Editing an antibody Fv against the methyltransferase TrmI

The surface this Fv covers on the tRNA (adenine-N1)-methyltransferase TrmI runs from a helical patch, across exposed β-strand, to a loop rich in acidic residues. It offers a mixture of nonpolar side chains, charges and accessible backbone.

Target sequence: MRRDKPMPNLHFRLMTFSLGFWARFSNPRKILERSGIKKGKTILDYGCGTGIWTIPMAKIVSEEGKVYALDIHPLAIKSVEKKAGKERLSNIETILSGRDTGLEDESIDTVWLYDTFHIIKAKREVLQELNRILKHNGFLLMYDPHMKENKILEITAGLFSLRDRGKILNFRKESDAP

Starting Fv: VH: QVQLQESGPGLVKPSETLSLTCTVSGGSISDRGYYWGWIRQPPGKGLEWIGSIIFGEYPFYNPSLKSRVTISVDTSKNQFSLKMNSMTAADTAVYYCARGDLRDFFESPSEPQGAFDYWGQGTLVTVSS VL: QSALTQPPSVSGAPGQRVAISCTGSSAKSGRRLRVHWYQQLPRTAPKLLIYGNSNRPSGVPDRFSGSQSGTSASLVITGLQPEDEADYFCQSISGSVSSIVFGTGTKVTVL

Structure prediction before any mutation:
Amino acid sequence: MRRDKPMPNLHFRLMTFSLGFWARFSNPRKILERSGIKKGKTILDYGCGTGIWTIPMAKIVSEEGKVYALDIHPLAIKSVEKKAGKERLSNIETILSGRDTGLEDESIDTVWLYDTFHIIKAKREVLQELNRILKHNGFLLMYDPHMKENKILEITAGLFSLRDRGKILNFRKESDAP
Amino acid sequence: QVQLQESGPGLVKPSETLSLTCTVSGGSISDRGYYWGWIRQPPGKGLEWIGSIIFGEYPFYNPSLKSRVTISVDTSKNQFSLKMNSMTAADTAVYYCARGDLRDFFESPSEPQGAFDYWGQGTLVTVSS
Amino acid sequence: QSALTQPPSVSGAPGQRVAISCTGSSAKSGRRLRVHWYQQLPRTAPKLLIYGNSNRPSGVPDRFSGSQSGTSASLVITGLQPEDEADYFCQSISGSVSSIVFGTGTKVTVL
């Protein structure tokens, strides 16, 4: 069965609480900068949640860049839009969707896939979509504490190759993916 | 089989508020695989999306109408409603309620993502001058 | 531009082929056009005809087909029948919460 549904509101609220707790002890901006997020880039925050990464990411890329914040949950979209308005950020565009991003081929510099991959059921199909939208020299940045690295590498094989191994895995797009 | 039926006044005075209700039968308005929308059509003209409500709680509105539109749900009656303030002659239209598909945004193109698959019959609302 | 542009009308004789374009704003870069198509018979509610550019729901004849290229989508009716005389609307979803947009509509006349 290849069907995913938006998670129940309770599960989303539990996820939001966990991310809020983590954010009190971390510096999201510094993590993003160390991961290679730079001024002028176009970024996809896949599974954006409450916008913990979206907001500092939009500040880093500036008005010369753009952040697409994608989630399947309407609470996530509402949260990001509210925070973007409060921060007066005009370079964020929200996407209420899953696999089909609605983005053009080779239009994205970097995909940020943080603590989301484990909950995606159609993982290979999503990776194919992420491969399609990434520029030739683009990167997939992934962190998932709920999955073993060797399992991640197995699933990404043929679409992405590991370029740099750190706390956040840095993948290069494989050309001409099937 | 899901059916939708609009109800409410057919005539509204200028500057007053329109209230319409859509009654859903043959399915549950609480089904999280779907969302519920209002679309209007001025006589002889095209379709305009007014807004939708997701999970009975999260409305999204056409930006051009957002300041005067409220969509709400009454799950005990299996109904959702449209309230539109400050009506003018330009708001004269047939008003439709419809069910939108939210099932599996991950499975394109095999799913009718965001398509409105069931519509009410429509109700004409005239704004008297 | 928030609206999708369609020709106001097209016509054909029974058995002929007609095509209806649905064109998004070229200023909205970074997004590809994905549309649903609706048929609206006279004095009736719209009915879903094509979804996701090219998929037919059950019960829709195969003489209706859809495609997409760039910022434009197309609905094609082959073997035109008198009962195909209707208004046809495209709809897109661009991924923002305010992204549901209907096309301007096309009246198909069967001669």
């Amino acid at each position: 069965m290849r069907r995913d549904k938006p998670m129940p509101n309770l599960h989303f609220r539990l996820m939001t609480f966990s991310l809020g707790f983590w954010a009190r002890f971390s510096n999201p901006r510094k993590i993003l900068e160390r991961s290679g997020i730079k001024k002028g880039k176009t970024i996809l925050d896949y599974g954006c949640g409450t916008g913990i990464w979206t907001i500092p990411m939009a500040k880093i890329v500036s008005e010369e860049g753009k952040v697409y914040a994608l989630d399947i949950h309407p609470l996530a979209i509402k949260s990001v839009e509210k925070k973007a308005g409060k921060e007066r950020l005009s370079n964020i565009e929200t996407i209420l969707s899953g696999r089909d991003t609605g983005l053009e081929d080779e239009s994205i510099d970097t995909v940020w896939l943080y603590d989301t991959f484990h909950i995606i059921k159609a993982k290979r199909e999503v990776l194919q979509e992420l491969n399609r939208i990434l520029k030739h020299n683009g990167f997939l940045l992934m962190y998932d504490p709920h999955m073993k690295e060797n399992k991640i590498l197995e699933i990404t094989a043929g679409l992405f190759s590991l370029r740099d191994r750190g706390k956040i895995l840095n993948f290069r797009k494989e050309s001409d993916a099937p | 089989q899901v059916q939708l039926q609009e109800s409410g006044p057919g005539l509204v005075k200028p500057s007053e508020t329109l209230s319409l209700t859509c009654t859903v039968s043959g399915g549950s308005i609480s089904d999280r695989g779907y969302y519920w929308g209002w679309i209007r059509q001025p006589p002889g003209k095209g379709l305009e999306w007014i807004g939708s409500i997701i999970f009975g709680e999260y409305p999204f509105y056409n930006p051009s109408l957002k300041s005067r539109v409220t969509i709400s749900v009454d799950t005990s009656k299996n109904q959702f409603s449209l309230k539109m303030n400050s009506m003018t002659a330009a708001d004269t239209a047939v008003y439709y309620c419809a069910r939108g598909d939210l099932r599996d945004f991950f499975e394109s193109p095999s799913e009718p993502q965001g398509a409105f698959d069931y519509w009410g019959q429509g109700t004409l609302v005239t704004v008297s001058s | 531009q928030s609206a999708l542009t369609q020709p106001p009308s097209v016509s054909g004789a029974p058995g002929q082929r007609v095509a209806i374009s649905c064109t998004g704003s070229s200023a909205k870069s970074g997004r590809r056009l994905r549309v649903h198509w609706y048929q609206q018979l006279p004095r009736t509610a719209p009915k879903l005809l094509i979804y996701g550019n090219s998929n037919r729901p059950s019960g829709v004849p195969d003489r209706f087909s859809g495609s997409q290229s760039g910022t434009s989508a197309s609905l094609v009716i082959t073997g035109l029948q008198p009962e195909d005389e209707a208004d046809y609307f495209c709809q897109s979803i661009s991924g923002s919460v305010s992204s549901i947009v209907f096309g301007t509509g096309t009246k198909v006349t069967v001669l």

Every structure here is computed, and the outcomes reflect predicted interface scores rather than measured affinities. Numbering is sequential along each chain. Binder residues are marked heavy or light, and unmarked ones belong to the target.

At the outset, heavy CDR2 lies against N9, P74, L75 and K78, heavy CDR3 reaches I72 and the stretch around S97, and light CDR1 spans E93 to E104. Each step edits the incumbent, the best design so far, and is compared with it.

1. Light R31I replaces a CDR1 arginine that lies against E93 and I95 and forms a salt bridge with E93. The variant outperforms the starting design in silico and becomes the incumbent. The isoleucine rests on Y68 and E93, which suggests that compact nonpolar packing is worth more here than an ion pair.

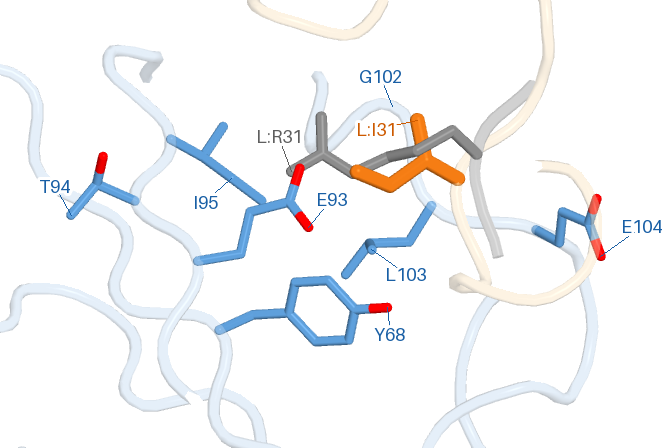
Light R31I near Y68, E93 and I95, with the old side chain gray, the new one orange and target residues blue. Only one of the repeated predictions is pictured each time, with dashes for its possible hydrogen bonds; only those that persist from model to model count as bonds in the text.

2. Heavy F55L and heavy Q113H change a CDR2 phenylalanine that sits on P6 and P74 and a CDR3 glutamine that grazes D100. The modelled interaction gets much weaker, and both edits are dropped. No reliable pose emerges. Aromatic rings stack well on proline, so leucine may be a poor substitute, although the histidine could share the blame.

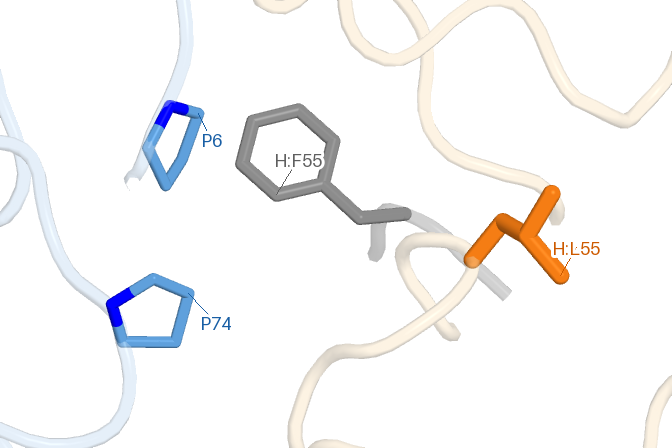
Heavy F55L beside P6 and P74.

3. Heavy F55D alters the same ring over P6 and P74, while heavy S108D replaces a CDR3 serine in faint contact with R99. This pair is far inferior by the score and is discarded. The Fv cannot be placed with confidence. A carboxylate between prolines would plausibly shed water without gaining a partner, but its effect cannot be separated from that of the other aspartate.

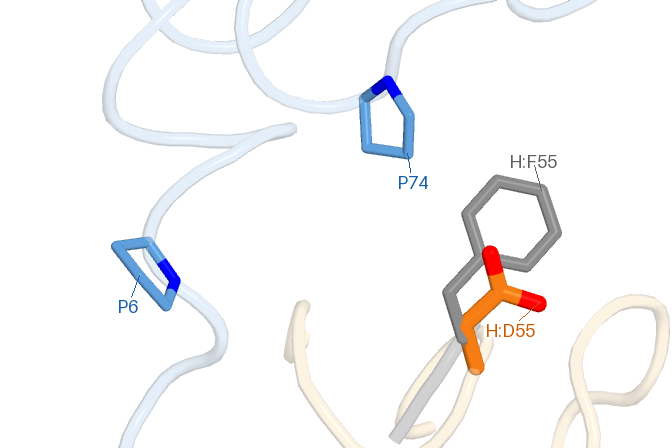
Heavy F55D with the target prolines P6 and P74.

4. Heavy F105D puts an acid in place of the CDR3 phenylalanine lying on L96 and S97. It underperforms in silico, so the incumbent stands. The binding geometry is uncertain, but the likely cost is lost nonpolar cover for L96, perhaps compounded by a negative charge near D100.

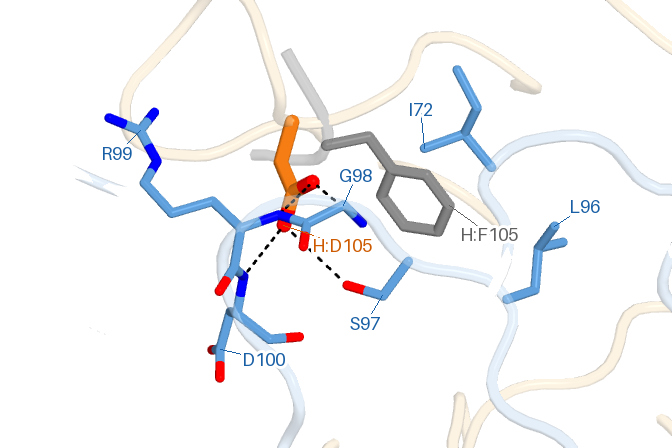
Heavy F105D near I72, L96, S97 and D100.

5. Heavy E57T shortens the CDR2 residue that hydrogen-bonds to N9. With this edit alone the modelled interaction becomes much weaker, and the glutamate stays. There is no dependable pose to inspect. Threonine may be too short to reach N9, or its branched side chain may disturb the loop.

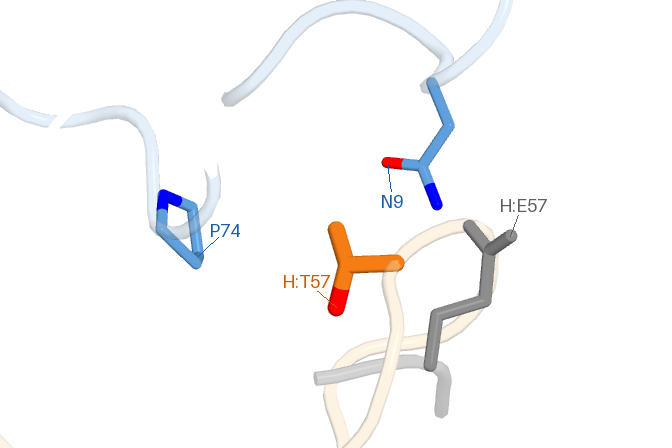
Heavy E57T next to N9 and P74.

6. Heavy F106W enlarges a CDR3 ring that contacts I72, and light R34T replaces a CDR1 arginine paired with D100. The result is inferior by the score and is not kept. The tryptophan reaches D4, K5 and G98 as well as I72, but the threonine finds no lasting partner. Light I31 also leaves Y68 and E93, and heavy E107 loses its backbone hydrogen bond to R99. These losses apparently outweigh the added packing, whichever edit causes them.

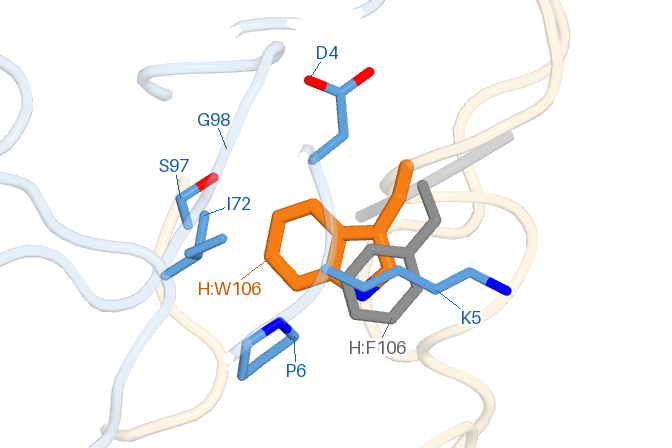
Heavy F106W among D4, K5, I72 and G98.

7. Heavy E111R comes with light G30V, R32K and V97A. Beforehand, heavy E111 has no stable contact, and light V97 in CDR3 only brushes L96. Light G30 and light R32 bond backbone to backbone with E104 and G102 respectively, and the arginine also lies on L103 and E104 and pairs with D105. The combination outperforms the incumbent in silico, and all four edits carry forward.

The pose shifts. Light V30 keeps the E104 bond, packs against Y68 and S107, and adds a backbone hydrogen bond to Y68 as light S29 loses one. Light K32 holds G102 to E104 without the salt bridge, still near the like charge of R132. Light A97 settles on L96, while heavy R111 only skims D100. New hydrogen bonds join light K28 to K66, light S29 to E93 and light S98 to E81. Better seating of the light chain is a reasonable explanation, though no single edit can be credited.

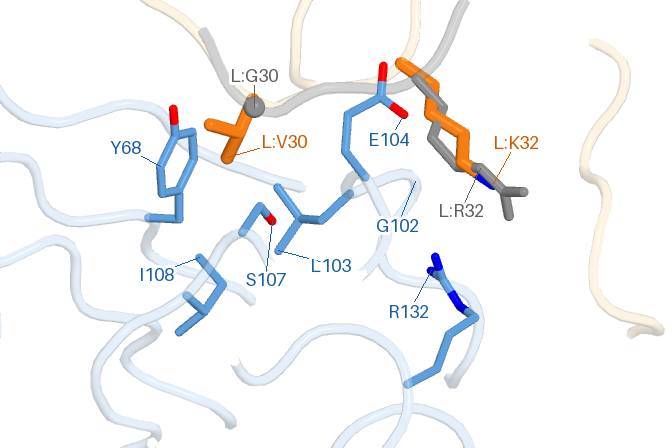
Light R32K and light G30V with Y68, G102, L103, E104, S107 and R132.

8. Heavy E57I and heavy F60S replace the hydrogen-bond partner of N9 and a CDR2 ring resting on P74 and K78. The variant underperforms by a wide margin in silico and is set aside. In a shifted pose, the isoleucine meets P74 and L75, the serine scarcely reaches K78, and heavy Y58 loses its N9 bond and P74 packing. Together the edits seem to unseat CDR2 from the helical patch.

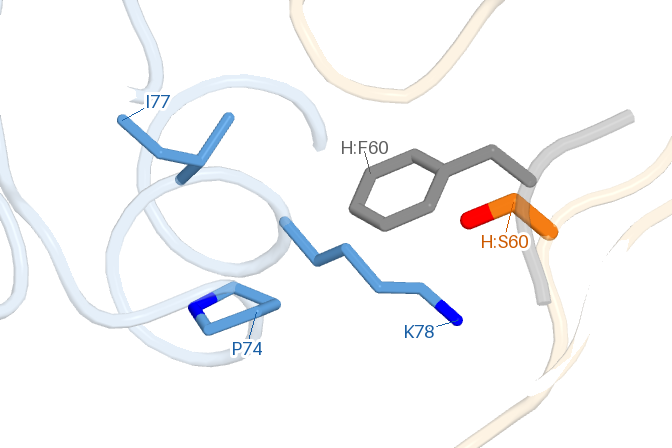
Heavy F60S facing P74, I77 and K78.

9. Heavy I54L, F55R and F106Y are combined with light I31G. In the incumbent, heavy I54 grazes L96, heavy F55 covers P74, heavy F106 contacts I72, and light I31 lies across Y68, E93 and I95. The modelled interaction weakens sharply, and none of the edits survives. With no trustworthy pose the cause is unresolved, though removing nonpolar packing from both P74 and the Y68 patch is a likely contributor.

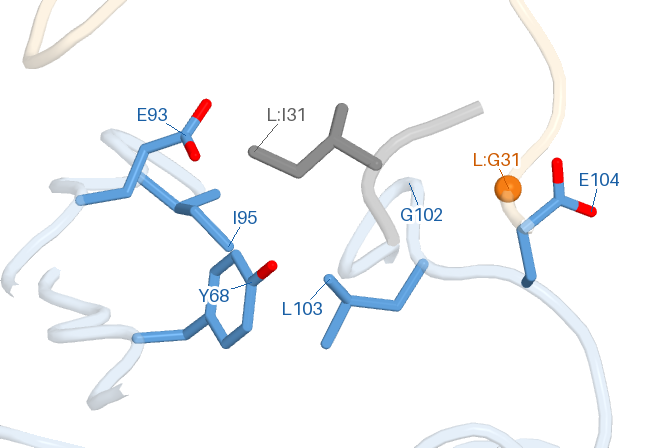
Light I31G near Y68, E93 and I95, with the variant overlaid on the earlier design's pose.

10. Heavy Y58S replaces a CDR2 tyrosine that hydrogen-bonds to N9 and packs against N9, H73, P74 and L75. By the score it is far inferior, so the tyrosine remains. The prediction settles on no clear arrangement. Serine retains a hydroxyl, but presumably lacks the reach and the flat surface needed to bridge N9 and the helix at P74.

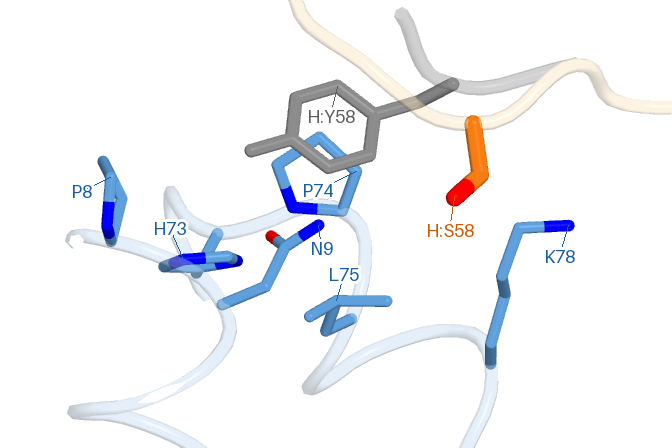
Heavy Y58S near N9, H73, P74 and L75, superimposed on the earlier design's pose.

11. Light I31F puts an aromatic ring where isoleucine contacts Y68, E93 and I95. The design underperforms severely in silico and is rejected. It has no reliable pose, but the result suggests that hydrophobicity alone is insufficient. Flexible arginine is accommodated here and compact isoleucine is preferred, whereas a rigid ring may not fit.

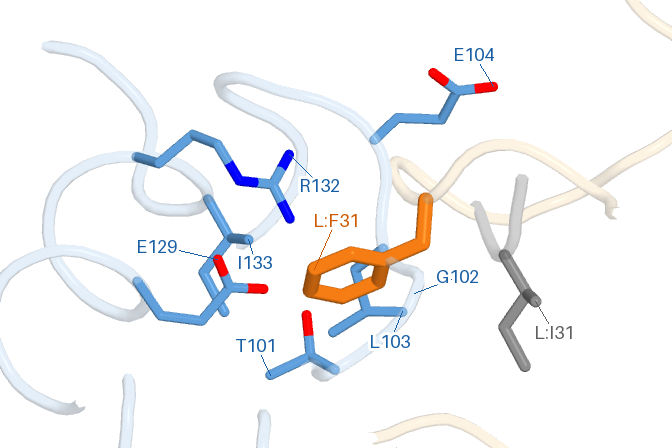
Light I31F laid onto the earlier design's pose, with G102, L103, E104 and R132.

12. Heavy Y58M and S108W accompany light K28F and A97Y. Heavy Y58 bridges N9 and the P74 patch, heavy S108 has no persistent contact, light K28 makes a backbone hydrogen bond to K66, and light A97 sits on L96. The modelled interaction gets far weaker, leaving the incumbent in place. The complex is too uncertain to read; losing the tyrosine, crowding by the new rings, or both could be responsible.

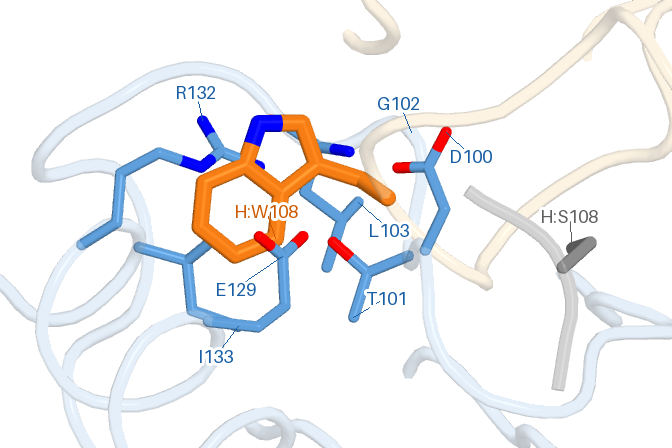
Heavy S108W overlaid on the earlier design's pose, with D100, T101, G102 and R132.

13. Heavy Y58A, F105I and E107D are made with light V30L. Besides the tyrosine on N9 and the P74 patch, these change heavy F105 on I72, L96 and S97, heavy E107 at the fringe of R99, and light V30 against Y68, E104 and S107. The set is greatly inferior by the score and is dropped. No convincing pose results. Given step 10, removing the tyrosine ring might be enough, but the other edits may add to the loss.

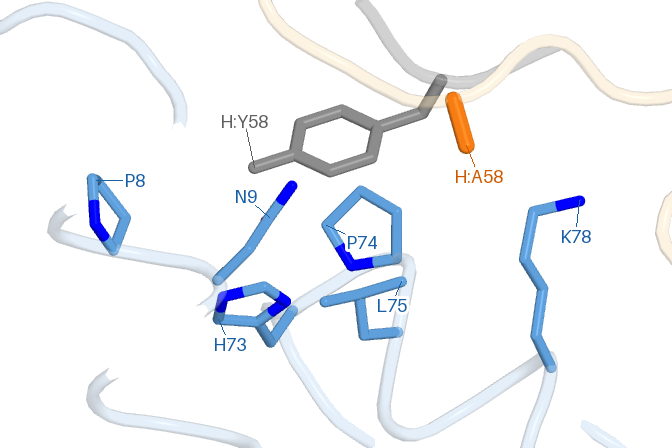
Heavy Y58A beside N9, H73, P74 and L75, placed on the earlier design's pose.

14. Heavy P59T and heavy P109G replace a CDR2 proline with a backbone hydrogen bond to K78 and a CDR3 proline in marginal contact with D100. The modelled interaction gets much stronger, making this the incumbent.

The threonine preserves the K78 bond. The glycine makes a backbone hydrogen bond to S97 and pairs with the main chain of R99 and D100. Heavy R111 now lies on I95 and G102, and light G95 bonds to the backbone of L96, although the salt bridge from light R34 to D100 is lost. Glycine supplies the amide hydrogen and flexibility that proline lacks, which probably lets CDR3 lie along the target loop. Neither edit is tested alone, however.

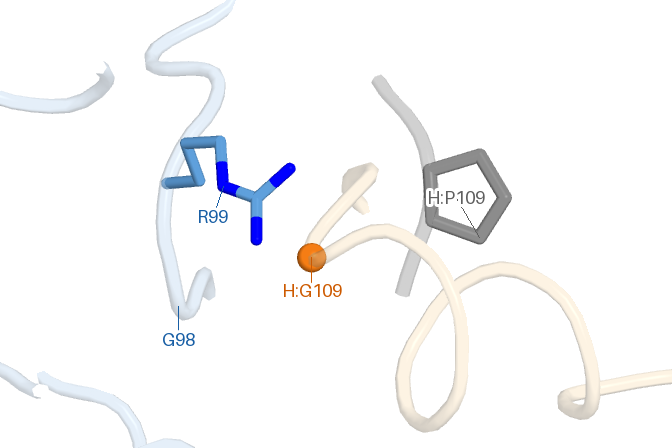
Heavy P109G with G98 and R99, the earlier binder overlaid on the variant's pose.

15. Light S98Y replaces a CDR3 serine that hydrogen-bonds to E81. The variant is about level by the score, and the incumbent is retained. The tyrosine makes no consistent contact. Elsewhere, heavy G109 trades its backbone bond with D100 for one with G98, heavy R111 gains contacts with S97 and D100, and heavy F60 and heavy F105 lose some packing. The E81 bond appears dispensable, or these rearrangements offset its loss.

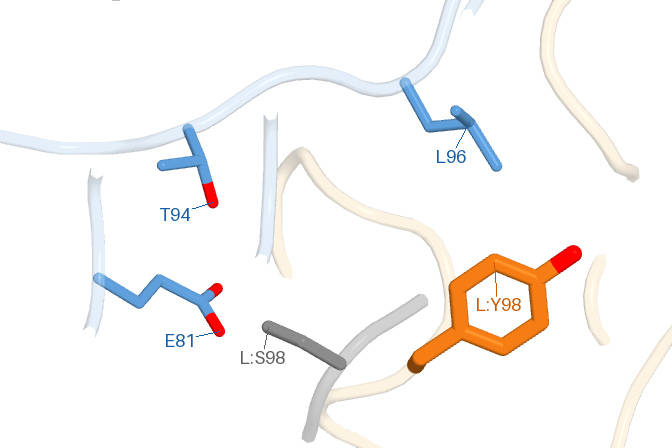
Light S98Y near E81, T94 and L96.

16. Light S98N puts an amide in place of the same serine opposite E81. It underperforms in silico, and the serine stays. The asparagine rests on L96, while the hydrogen bonds from light G95 to L96 and light S96 to T94 disappear, as does the packing of heavy R111 on G102. Since tyrosine also forgoes E81 at no evident cost, disturbed pairing along the strand is the likelier cause.

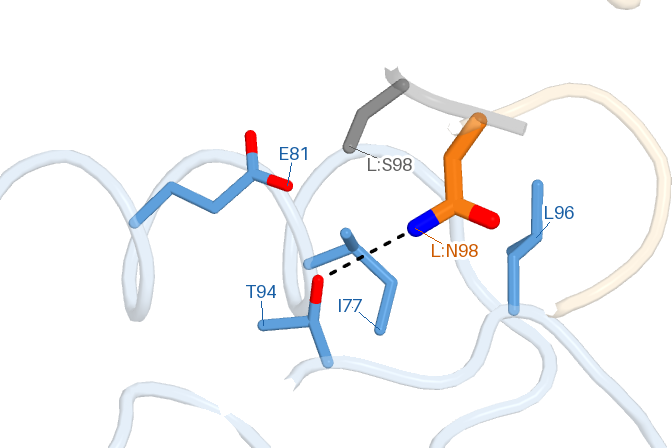
Light S98N among I77, E81, T94 and L96.

17. Heavy F105Q exchanges the ring on I72, L96 and S97 for a neutral polar side chain. The modelled interaction gets weaker, and the edit is not adopted. Glutamine only skims the surface. Light R34 regains its salt bridge with D100, but heavy S108 and heavy G109 lose their backbone bonds to R99, and heavy R111 leaves I95. As aspartate also underperforms here, the ring's packing probably matters, perhaps by steadying the rest of CDR3.

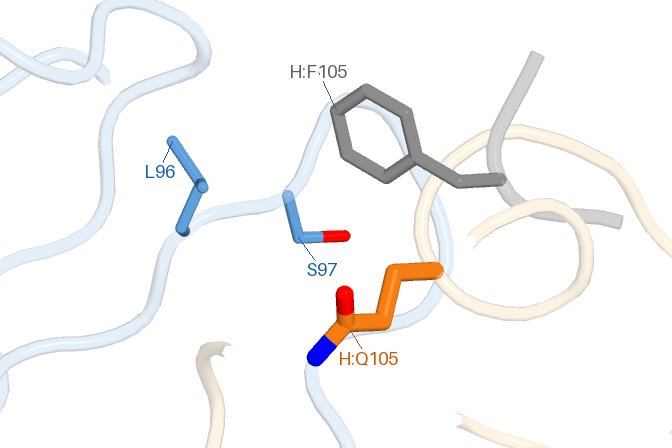
Heavy F105Q with L96 and S97, the earlier binder overlaid on the variant's pose.

The best design overall is the one from step 14, which is far superior to the start by the score and has a confidently predicted interface. It carries heavy P59T, P109G and E111R, and light G30V, R31I, R32K and V97A.

Final Fv: VH: QVQLQESGPGLVKPSETLSLTCTVSGGSISDRGYYWGWIRQPPGKGLEWIGSIIFGEYTFYNPSLKSRVTISVDTSKNQFSLKMNSMTAADTAVYYCARGDLRDFFESGSRPQGAFDYWGQGTLVTVSS VL: QSALTQPPSVSGAPGQRVAISCTGSSAKSVIKLRVHWYQQLPRTAPKLLIYGNSNRPSGVPDRFSGSQSGTSASLVITGLQPEDEADYFCQSISGSASSIVFGTGTKVTVL

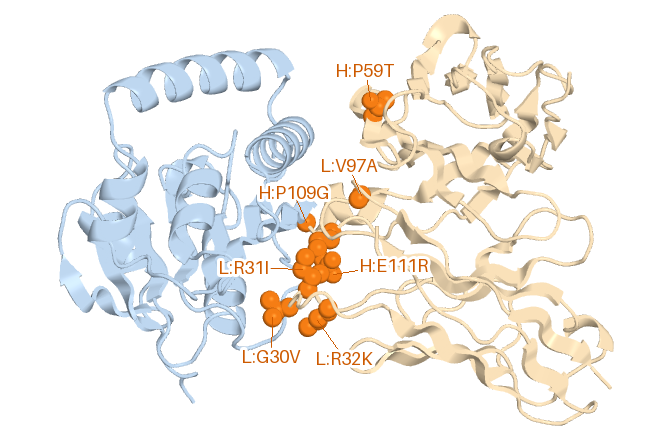
The whole final complex, with the target pale blue, the binder pale orange and side chains that differ from the start as orange spheres.

On the helical patch, the predictions favor aromatic heavy F55, Y58 and F60 around P74, with heavy E57 and heavy Y58 hydrogen-bonding to N9. Single edits support the glutamate and tyrosine, while the case for the phenylalanines rests on combined edits.

Along T94 to E104, they favor a close backbone fit backed by nonpolar packing. That means a phenylalanine at heavy 105 over I72 and L96, probably a glycine at heavy 109, and small residues at light 95 and 96 pairing with the strand. Beside Y68, compact branched side chains do well, namely isoleucine at light 31 and, less certainly, valine at light 30.

The changes to avoid are stripping the heavy CDR2 rings, shortening heavy E57, making heavy 105 polar, and placing phenylalanine at light 31 or asparagine at light 98. Despite the acidic surface, salt bridges to E93, D105 and D100 are each given up in an improving step, so the predictions appear to favor shape and backbone hydrogen bonding over charge pairing.